# Shaping a minibinder against the Ig-like domain of alpha-protein kinase 2

The starting design was a largely helical minibinder of 83 residues, with no reliably predicted way of sitting on its target, an Ig-like domain of mouse alpha-protein kinase 2.

Target sequence: PERRTLCFLSTLLSQKVPEKSDVVLRCMIAGQPKPEVTWYKNGQAIDLGGTVSSYEFFENQYIHLLHLSCCTQSDAAVYQVSARNCVGMICCSASLEVQ

Starting design: SDVFPPEEALERLFRLAAQIRRRLAAGDPEGARRLMERAKSILRKNPEGLFLRPASGEEARRINEALIAILEAKRQLKRALAQ

Here is the predicted structure of the unmutated complex.
């Protein structure tokens, strides 16, 4: 009785940031069971480590963040978050521009 | 209680991030860990004011800045505790 369709309570937003700044890409996702979340940069799954990180703030595990430290021109891309559980999959995307 | 109006929640998060960095510089990672738990509680208990409502461009930047400050503090704390 706890299966619920995944949905975004808030989606990624496109951003334009100066070089060497930190960036947070964030979304909130509701749904059950808790989805598996994957982040993509220009269609390629991101290797989470080094200067890139992701984590959840929960009571209800709604919040998903991708933190990029000290951004350079190589971080300018279209980013996508994908969330999947046994009920289905949702995704959204946003662009990051670096000046 | 860790439920606050949106502006106060952001101010408290900025203050906690600074306090965490000061505790780490003073060699007190356990004190920093306790402060981080308070920051996490504020983030968890104020979803509407911080995350679910529409925000202006300036307000959205302030929210992102607070999140970045906390995430950086969390990374520093994680390194300190791993020693």
């Amino acid at each position: 009785p706890e299966r619920r369709t995944l949905c975004f309570l808030s989606t990624l937003l496109s951003q334009k940031v100066p070089e060497k700044s930190d960036v947070v890409l964030r979304c909130m996702i509701a749904g059950q069971p808790k989805p598996e979340v994957t982040w993509y940069k220009n269609g390629q799954a991101i290797d989470l480590g080094g200067t890139v990180s992701s984590y959840e703030f929960f009571e209800n595990q709604y919040i998903h963040l991708l933190h990029l430290s000290c951004c350079t021109q190589s971080d300018a891309a279209v980013y996508q978050v994908s969330a999947r559980n046994c009920v289905g999959m949702i995704c959204c995307s946003a662009s990051l521009e670096v000046q | 209680s860790d439920v606050f109006p949106p502006e106060e929640a952001l101010e408290r998060l900025f203050r906690l991030a600074a306090q965490i960095r000061r505790r780490l510089a003073a060699g007190d990672p356990e004190g920093a860990r306790r402060l981080m738990e308070r920051a996490k509680s504020i983030l968890r208990k104020n979803p509407e004011g911080l995350f679910l409502r529409p925000a202006s461009g300036e307000e959205a930047r302030r929210i992102n800045e607070a999140l970045i400050a906390i995430l950086e503090a969390k990374r520093q704390l994680k390194r300190a505790l791993a020693q």

All structures and outcomes here were computed from models of the interface, not measured. Each candidate was made by mutating the current lead, the best binder design up to that point.

## Candidate 1

E to D at position 11 came with R to K at position 75, and the predicted grip on the target neither tightened nor loosened. Both mutations conserved charge, and neither new residue, in helices 1 and 4 respectively, touched the target consistently. The starting design remained the lead.

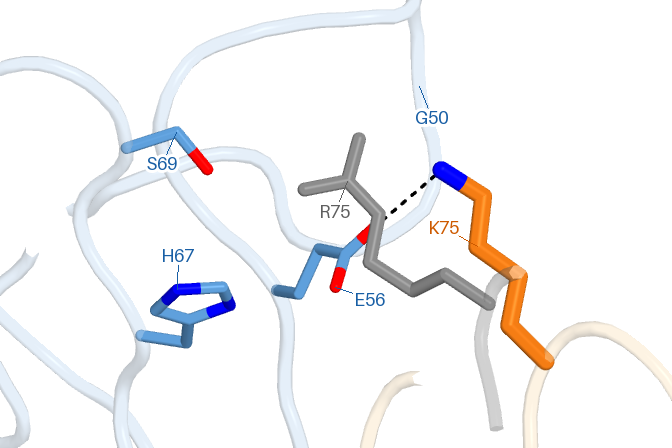
R to K at position 75, with the old side chain gray, the new one orange, and target G50, E56, H67 and S69 blue. Only one of the repeated predictions is pictured each time, with dashes for its possible hydrogen bonds; a bond that most other predictions lack is treated as absent in the text.

## Candidate 2

The verdict on K to Y at position 74 was greatly improved predicted binding. Where there had been no dependable pose, the new helix 4 tyrosine lay against target Y55 and F57. Its ring probably gave this aromatic pair a broader, firmer partner than a flexible, charged lysine could. This became the current lead.

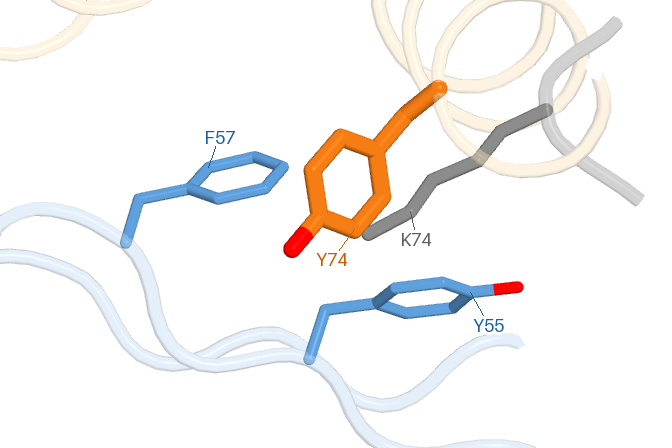
K to Y at position 74, with target Y55 and F57.

## Candidate 3

With L to F at position 71, the design was predicted to be a far weaker binder than the current lead. In helix 4, leucine had nestled among target V24, Y55, F57, L65 and H67. Phenylalanine kept only L65, suggesting that the ring fitted poorly. Binder F51 also lost target C27, and leucine stayed.

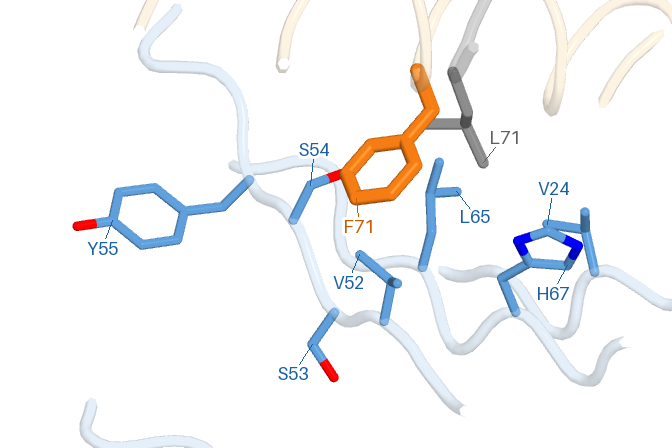
L to F at position 71, with target residues including V24, Y55, L65 and H67.

## Candidate 4

K to Q at position 40 tightened the modelled grip. Both side chains reached from helix 2 to target F57 and F58, so the contacts did not explain the gain. A neutral amide may have been easier than a charge to place beside those rings. The mutation was carried forward.

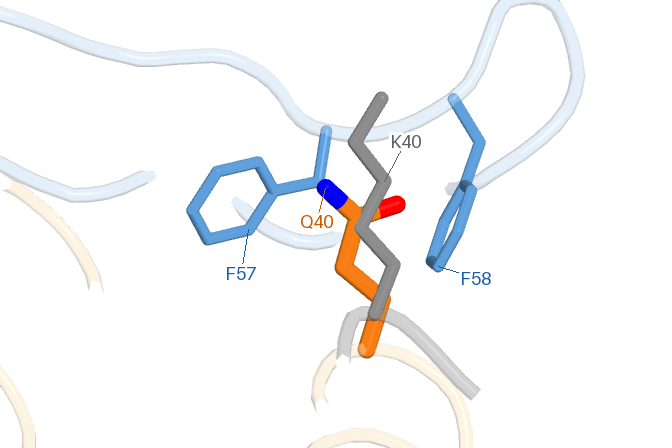
K to Q at position 40, with target F57 and F58.

## Candidate 5

For N to Q at position 64, the computed verdict was sharply reduced binding. The helix 4 asparagine had hydrogen-bonded to target Q15 and the backbone of target V24 while touching V23. Glutamine, one methylene longer, kept V23 but bonded to the target's D22 backbone instead. The amide's reach apparently mattered, and the lead was unchanged.

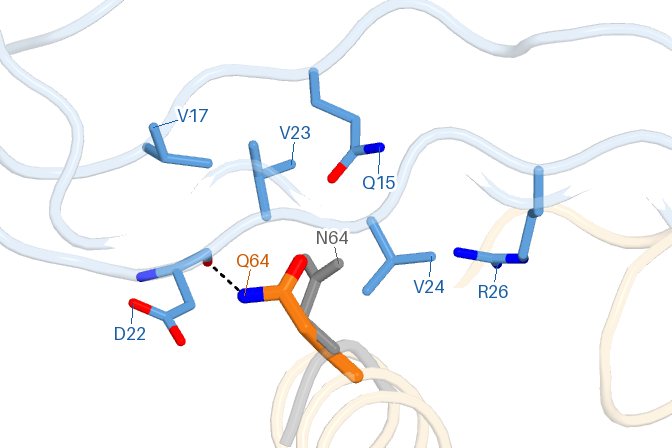
N to Q at position 64, with target residues including Q15, D22, V23 and V24.

## Candidate 6

L to N at position 52 together with I to V at position 68 gave a stronger predicted binder than the current lead. In a loop, N52 replaced leucine's packing against target S10 with a hydrogen bond, a natural match for serine. In helix 4, the smaller V68 kept target D22 and H67 but gave up V24. Binder R44 also lost target Y62. Both mutations were carried forward, and neither could be credited alone.

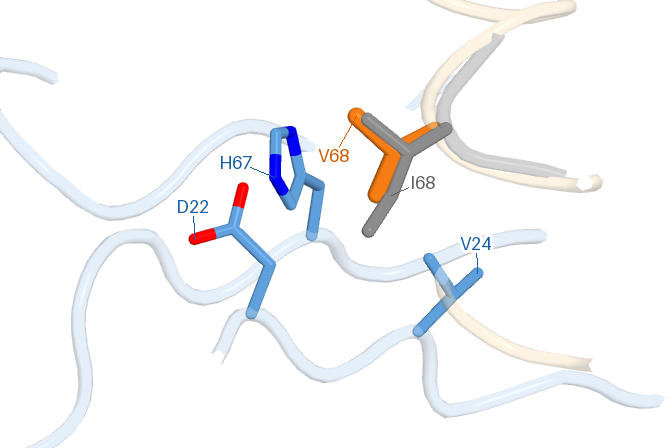
I to V at position 68, with target D22, V24 and H67.

## Candidate 7

After P to Q at position 54, the predicted grip was about the same. Both loop residues only grazed target L13, probably leaving little to gain or lose. Proline was retained.

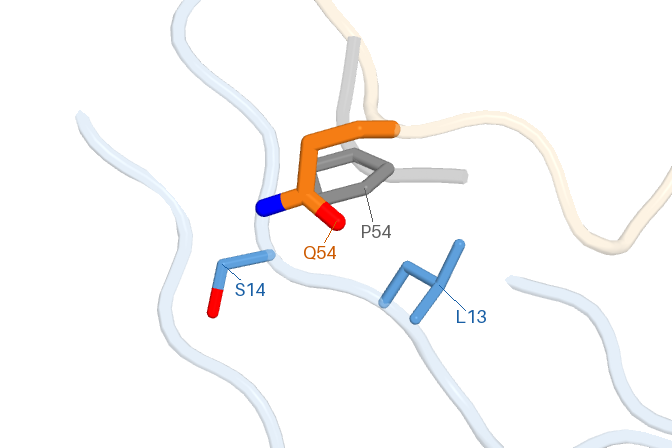
P to Q at position 54, with target L13 and S14.

## Candidate 8

The verdict on N to I at position 64 was greatly reduced predicted binding. Isoleucine's hydrocarbon side chain could not reproduce the hydrogen bonds to target Q15 and V24. It rested against target V24 and H67, with the binder in a different pose, and was not adopted.

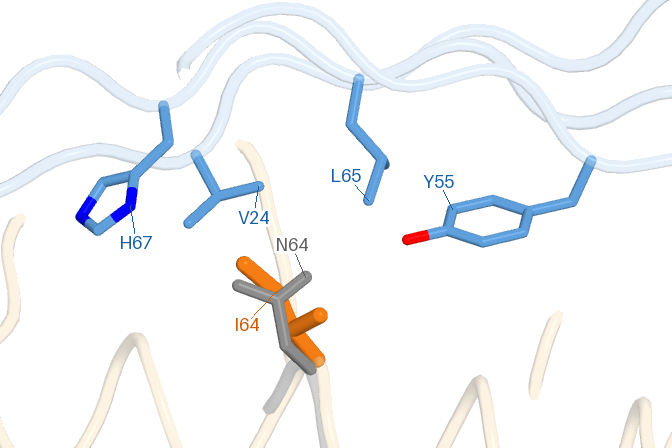
N to I at position 64, with target V24, Y55, L65 and H67 and the old binder overlaid on the new pose.

## Candidate 9

Set against the current lead, R to H at position 33 gave an equivalent predicted binder. Neither residue at this helix 2 position made lasting contact with the target, which likely explained the tolerance. The lead stood.

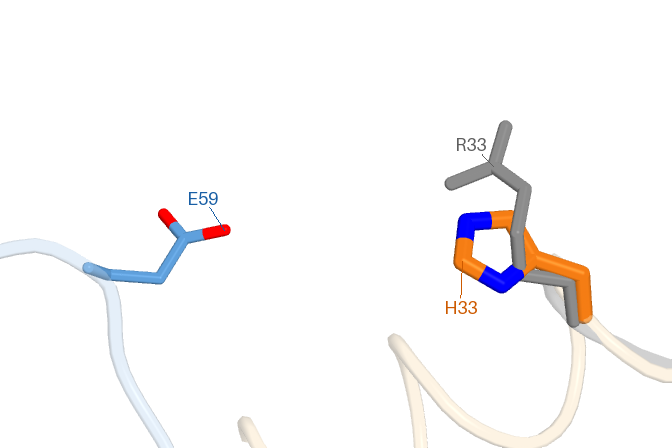
R to H at position 33, with target E59.

## Candidate 10

K to Y at position 78 left the modelled grip essentially unchanged, and lysine stayed. The same substitution had helped one turn earlier in helix 4, but here neither side chain engaged the target steadily. A ring seemed useful only where it had a partner.

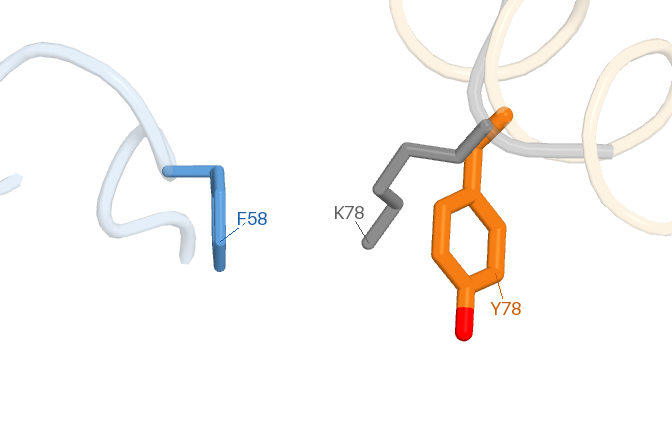
K to Y at position 78, with target F58.

## Candidate 11

For F to L at position 51, the computed verdict was reduced binding. From helix 3, phenylalanine had spanned target S10, R26, C27, M28 and I63. Leucine covered only R26 and M28, and its backbone hydrogen bond to R26 apparently could not make up for the ring's breadth. Phenylalanine was kept.

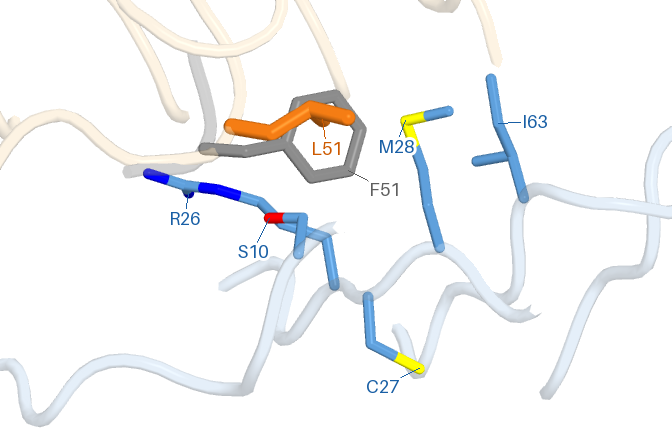
F to L at position 51, with target S10, R26, C27, M28 and I63.

## Candidate 12

Combining N to E at position 64 with L to I at position 71 gave a far weaker predicted binder than the current lead. E64 hydrogen-bonded to target H67 in place of Q15 and the V24 backbone. I71 met target Y55 and I63 but lost leucine's other partners. The pose shifted, and binder L67 left target V24 and R26. The loss could not be assigned to either mutation, and both were dropped.

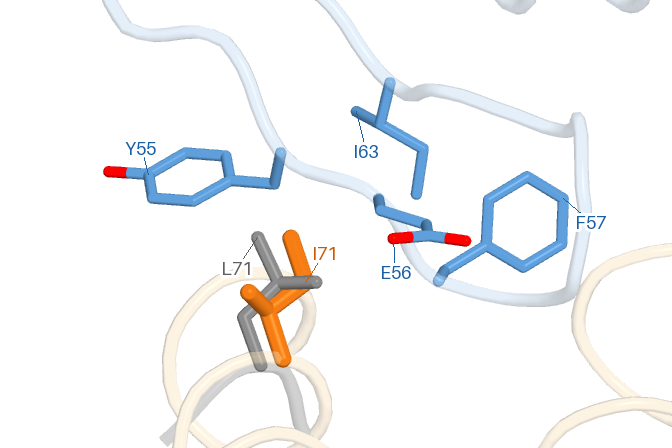
L to I at position 71, with target Y55, E56, F57 and I63 and the old binder overlaid on the new pose.

## Candidate 13

N to V at position 64 greatly loosened the predicted grip. Like isoleucine, valine leaned on target V24 and H67 without asparagine's hydrogen bonds. The binder shifted, and its F51 and L67 lost contacts, suggesting that those bonds helped align the wider interface. Asparagine stayed.

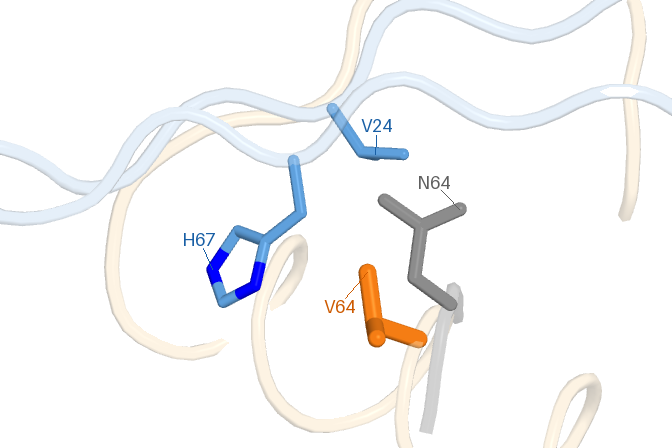
N to V at position 64, with target V24 and H67 and the old binder overlaid on the new pose.

## Candidate 14

The verdict on V to Q at position 68 was sharply reduced predicted binding. Valine had sat against target D22 and H67, whereas glutamine found no stable partner. A compact nonpolar group seemed to fit better than a flexible polar one, even beside polar residues. The lead kept valine.

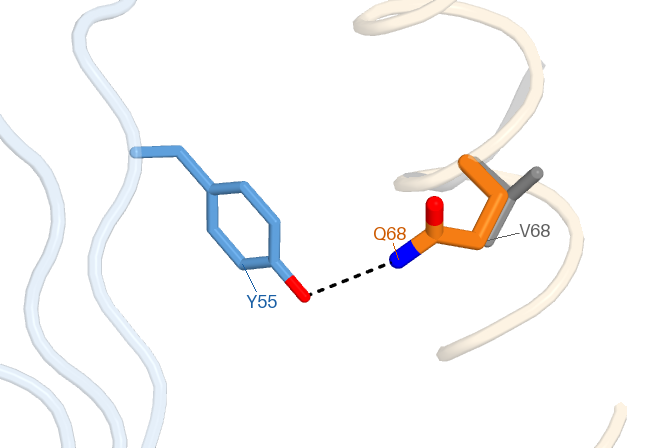
V to Q at position 68, with target Y55 and the old binder overlaid on the new pose.

## Candidate 15

Compared with the current lead, Q to R at position 40 made a weaker predicted binder. Glutamine by now lay against target F57 and N60, while arginine merely brushed F57 and E59. As with the original lysine, a long cationic side chain appeared less suitable, despite the nearby acid. Glutamine remained.

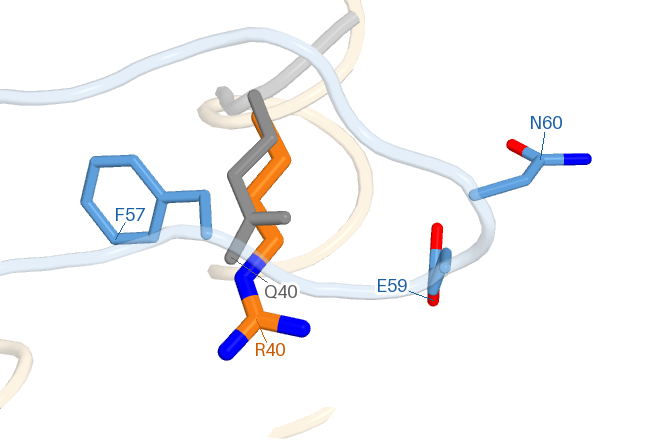
Q to R at position 40, with target F57, E59 and N60.

## Candidate 16

L to F at position 71, repeated on the newer lead, again greatly loosened the modelled grip. This time the ring held target Y55 and H67 but lost V24, F57 and L65. The site probably required leucine's shape as well as its hydrophobicity, and the lead was unchanged.

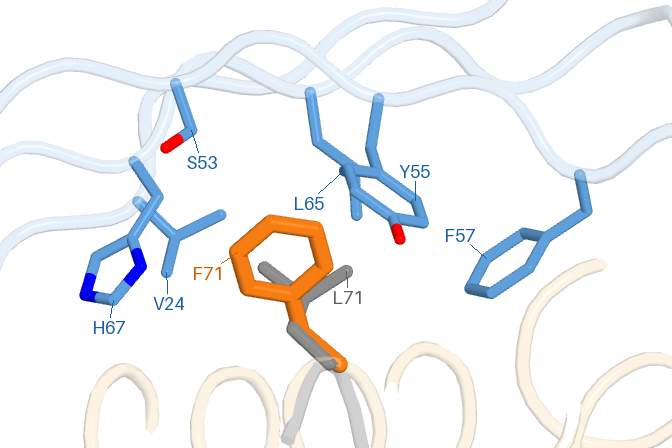
L to F at position 71, with target residues including V24, Y55, F57, L65 and H67.

## Candidate 17

For L to F at position 43, the computed verdict was reduced binding. Both helix 2 residues touched target F57, but binder L71 lost its own contact with that ring. The added bulk may have disturbed their shared packing. Although binder G57 gained a backbone hydrogen bond with target K16, the mutation was not kept.

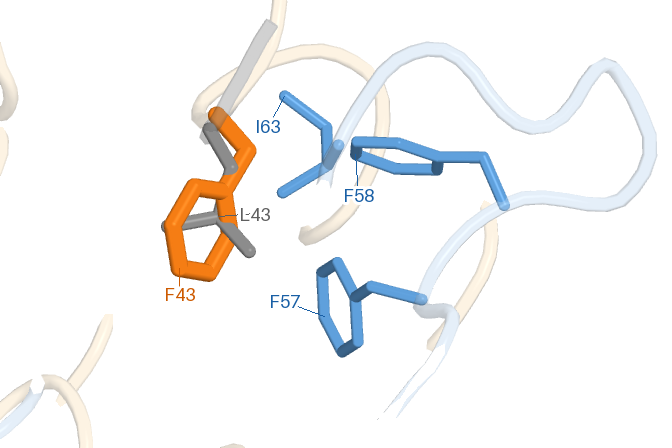
L to F at position 43, with target F57, F58 and I63.

## Candidate 18

L to K at position 67 produced a far weaker predicted binder than the current lead. The helix 4 leucine had covered target V24 and R26. Lysine kept V24 and bonded to its backbone but lost R26, perhaps through repulsion between positive charges. Binder L50 also lost its backbone bond to target R26, and binder F51 left target S10 and C27. Leucine was retained.

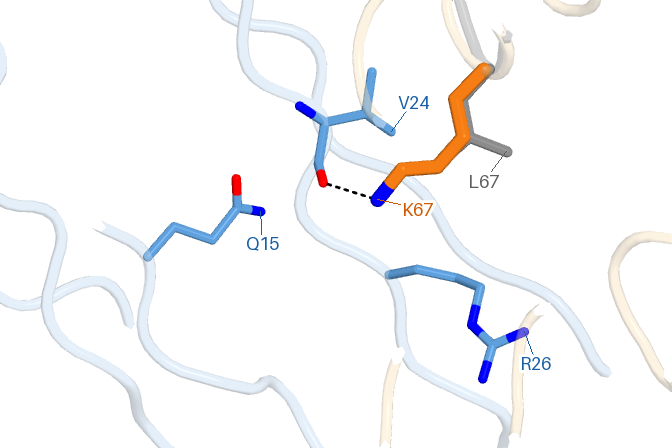
L to K at position 67, with target Q15, V24 and R26.

## What this target wants from a binder

The best design was candidate 6, predicted to bind far better than the start and with a confidently modelled interface. It carried K to Q at position 40, L to N at position 52, I to V at position 68 and K to Y at position 74.

Final design: SDVFPPEEALERLFRLAAQIRRRLAAGDPEGARRLMERAQSILRKNPEGLFNRPASGEEARRINEALVAILEAYRQLKRALAQ

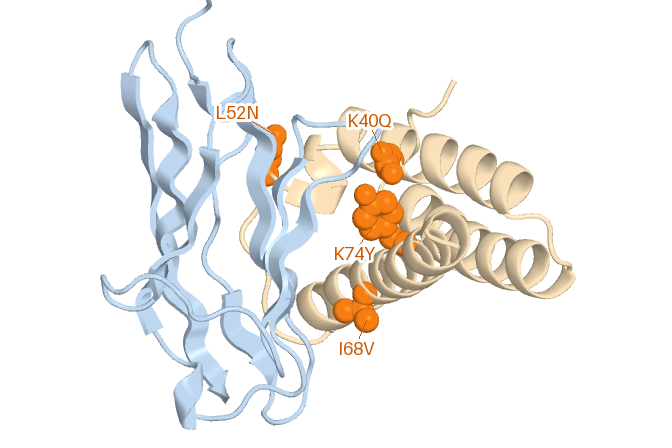
The final complex, with the target pale blue, the binder pale orange and side chains that differ from the start as orange spheres.

The predictions favored a closely fitted helix 4: tyrosine at 74 against target Y55 and F57, leucine at 71 in the neighboring hydrophobic patch, a compact nonpolar residue at 68, and leucine at 67 over target V24 and R26. At 64 they favored asparagine, whose short amide bonded to target Q15 and the V24 backbone as no tested replacement did.

Elsewhere, they favored a broad ring at 51 across target R26 to M28, with neutral glutamine at 40 and leucine at 43 beside target F57. Asparagine at 52 offered a bond to target S10, though its benefit was never isolated.

The models argued against phenylalanine at 43 or 71, positive charge at 40 or 67, a smaller side chain at 51, a longer polar one at 68, and replacing binder N64. Mutations with little or no target contact before or after made little predicted difference, so the priority they suggested was the shape and hydrogen bonding of residues that met the target directly.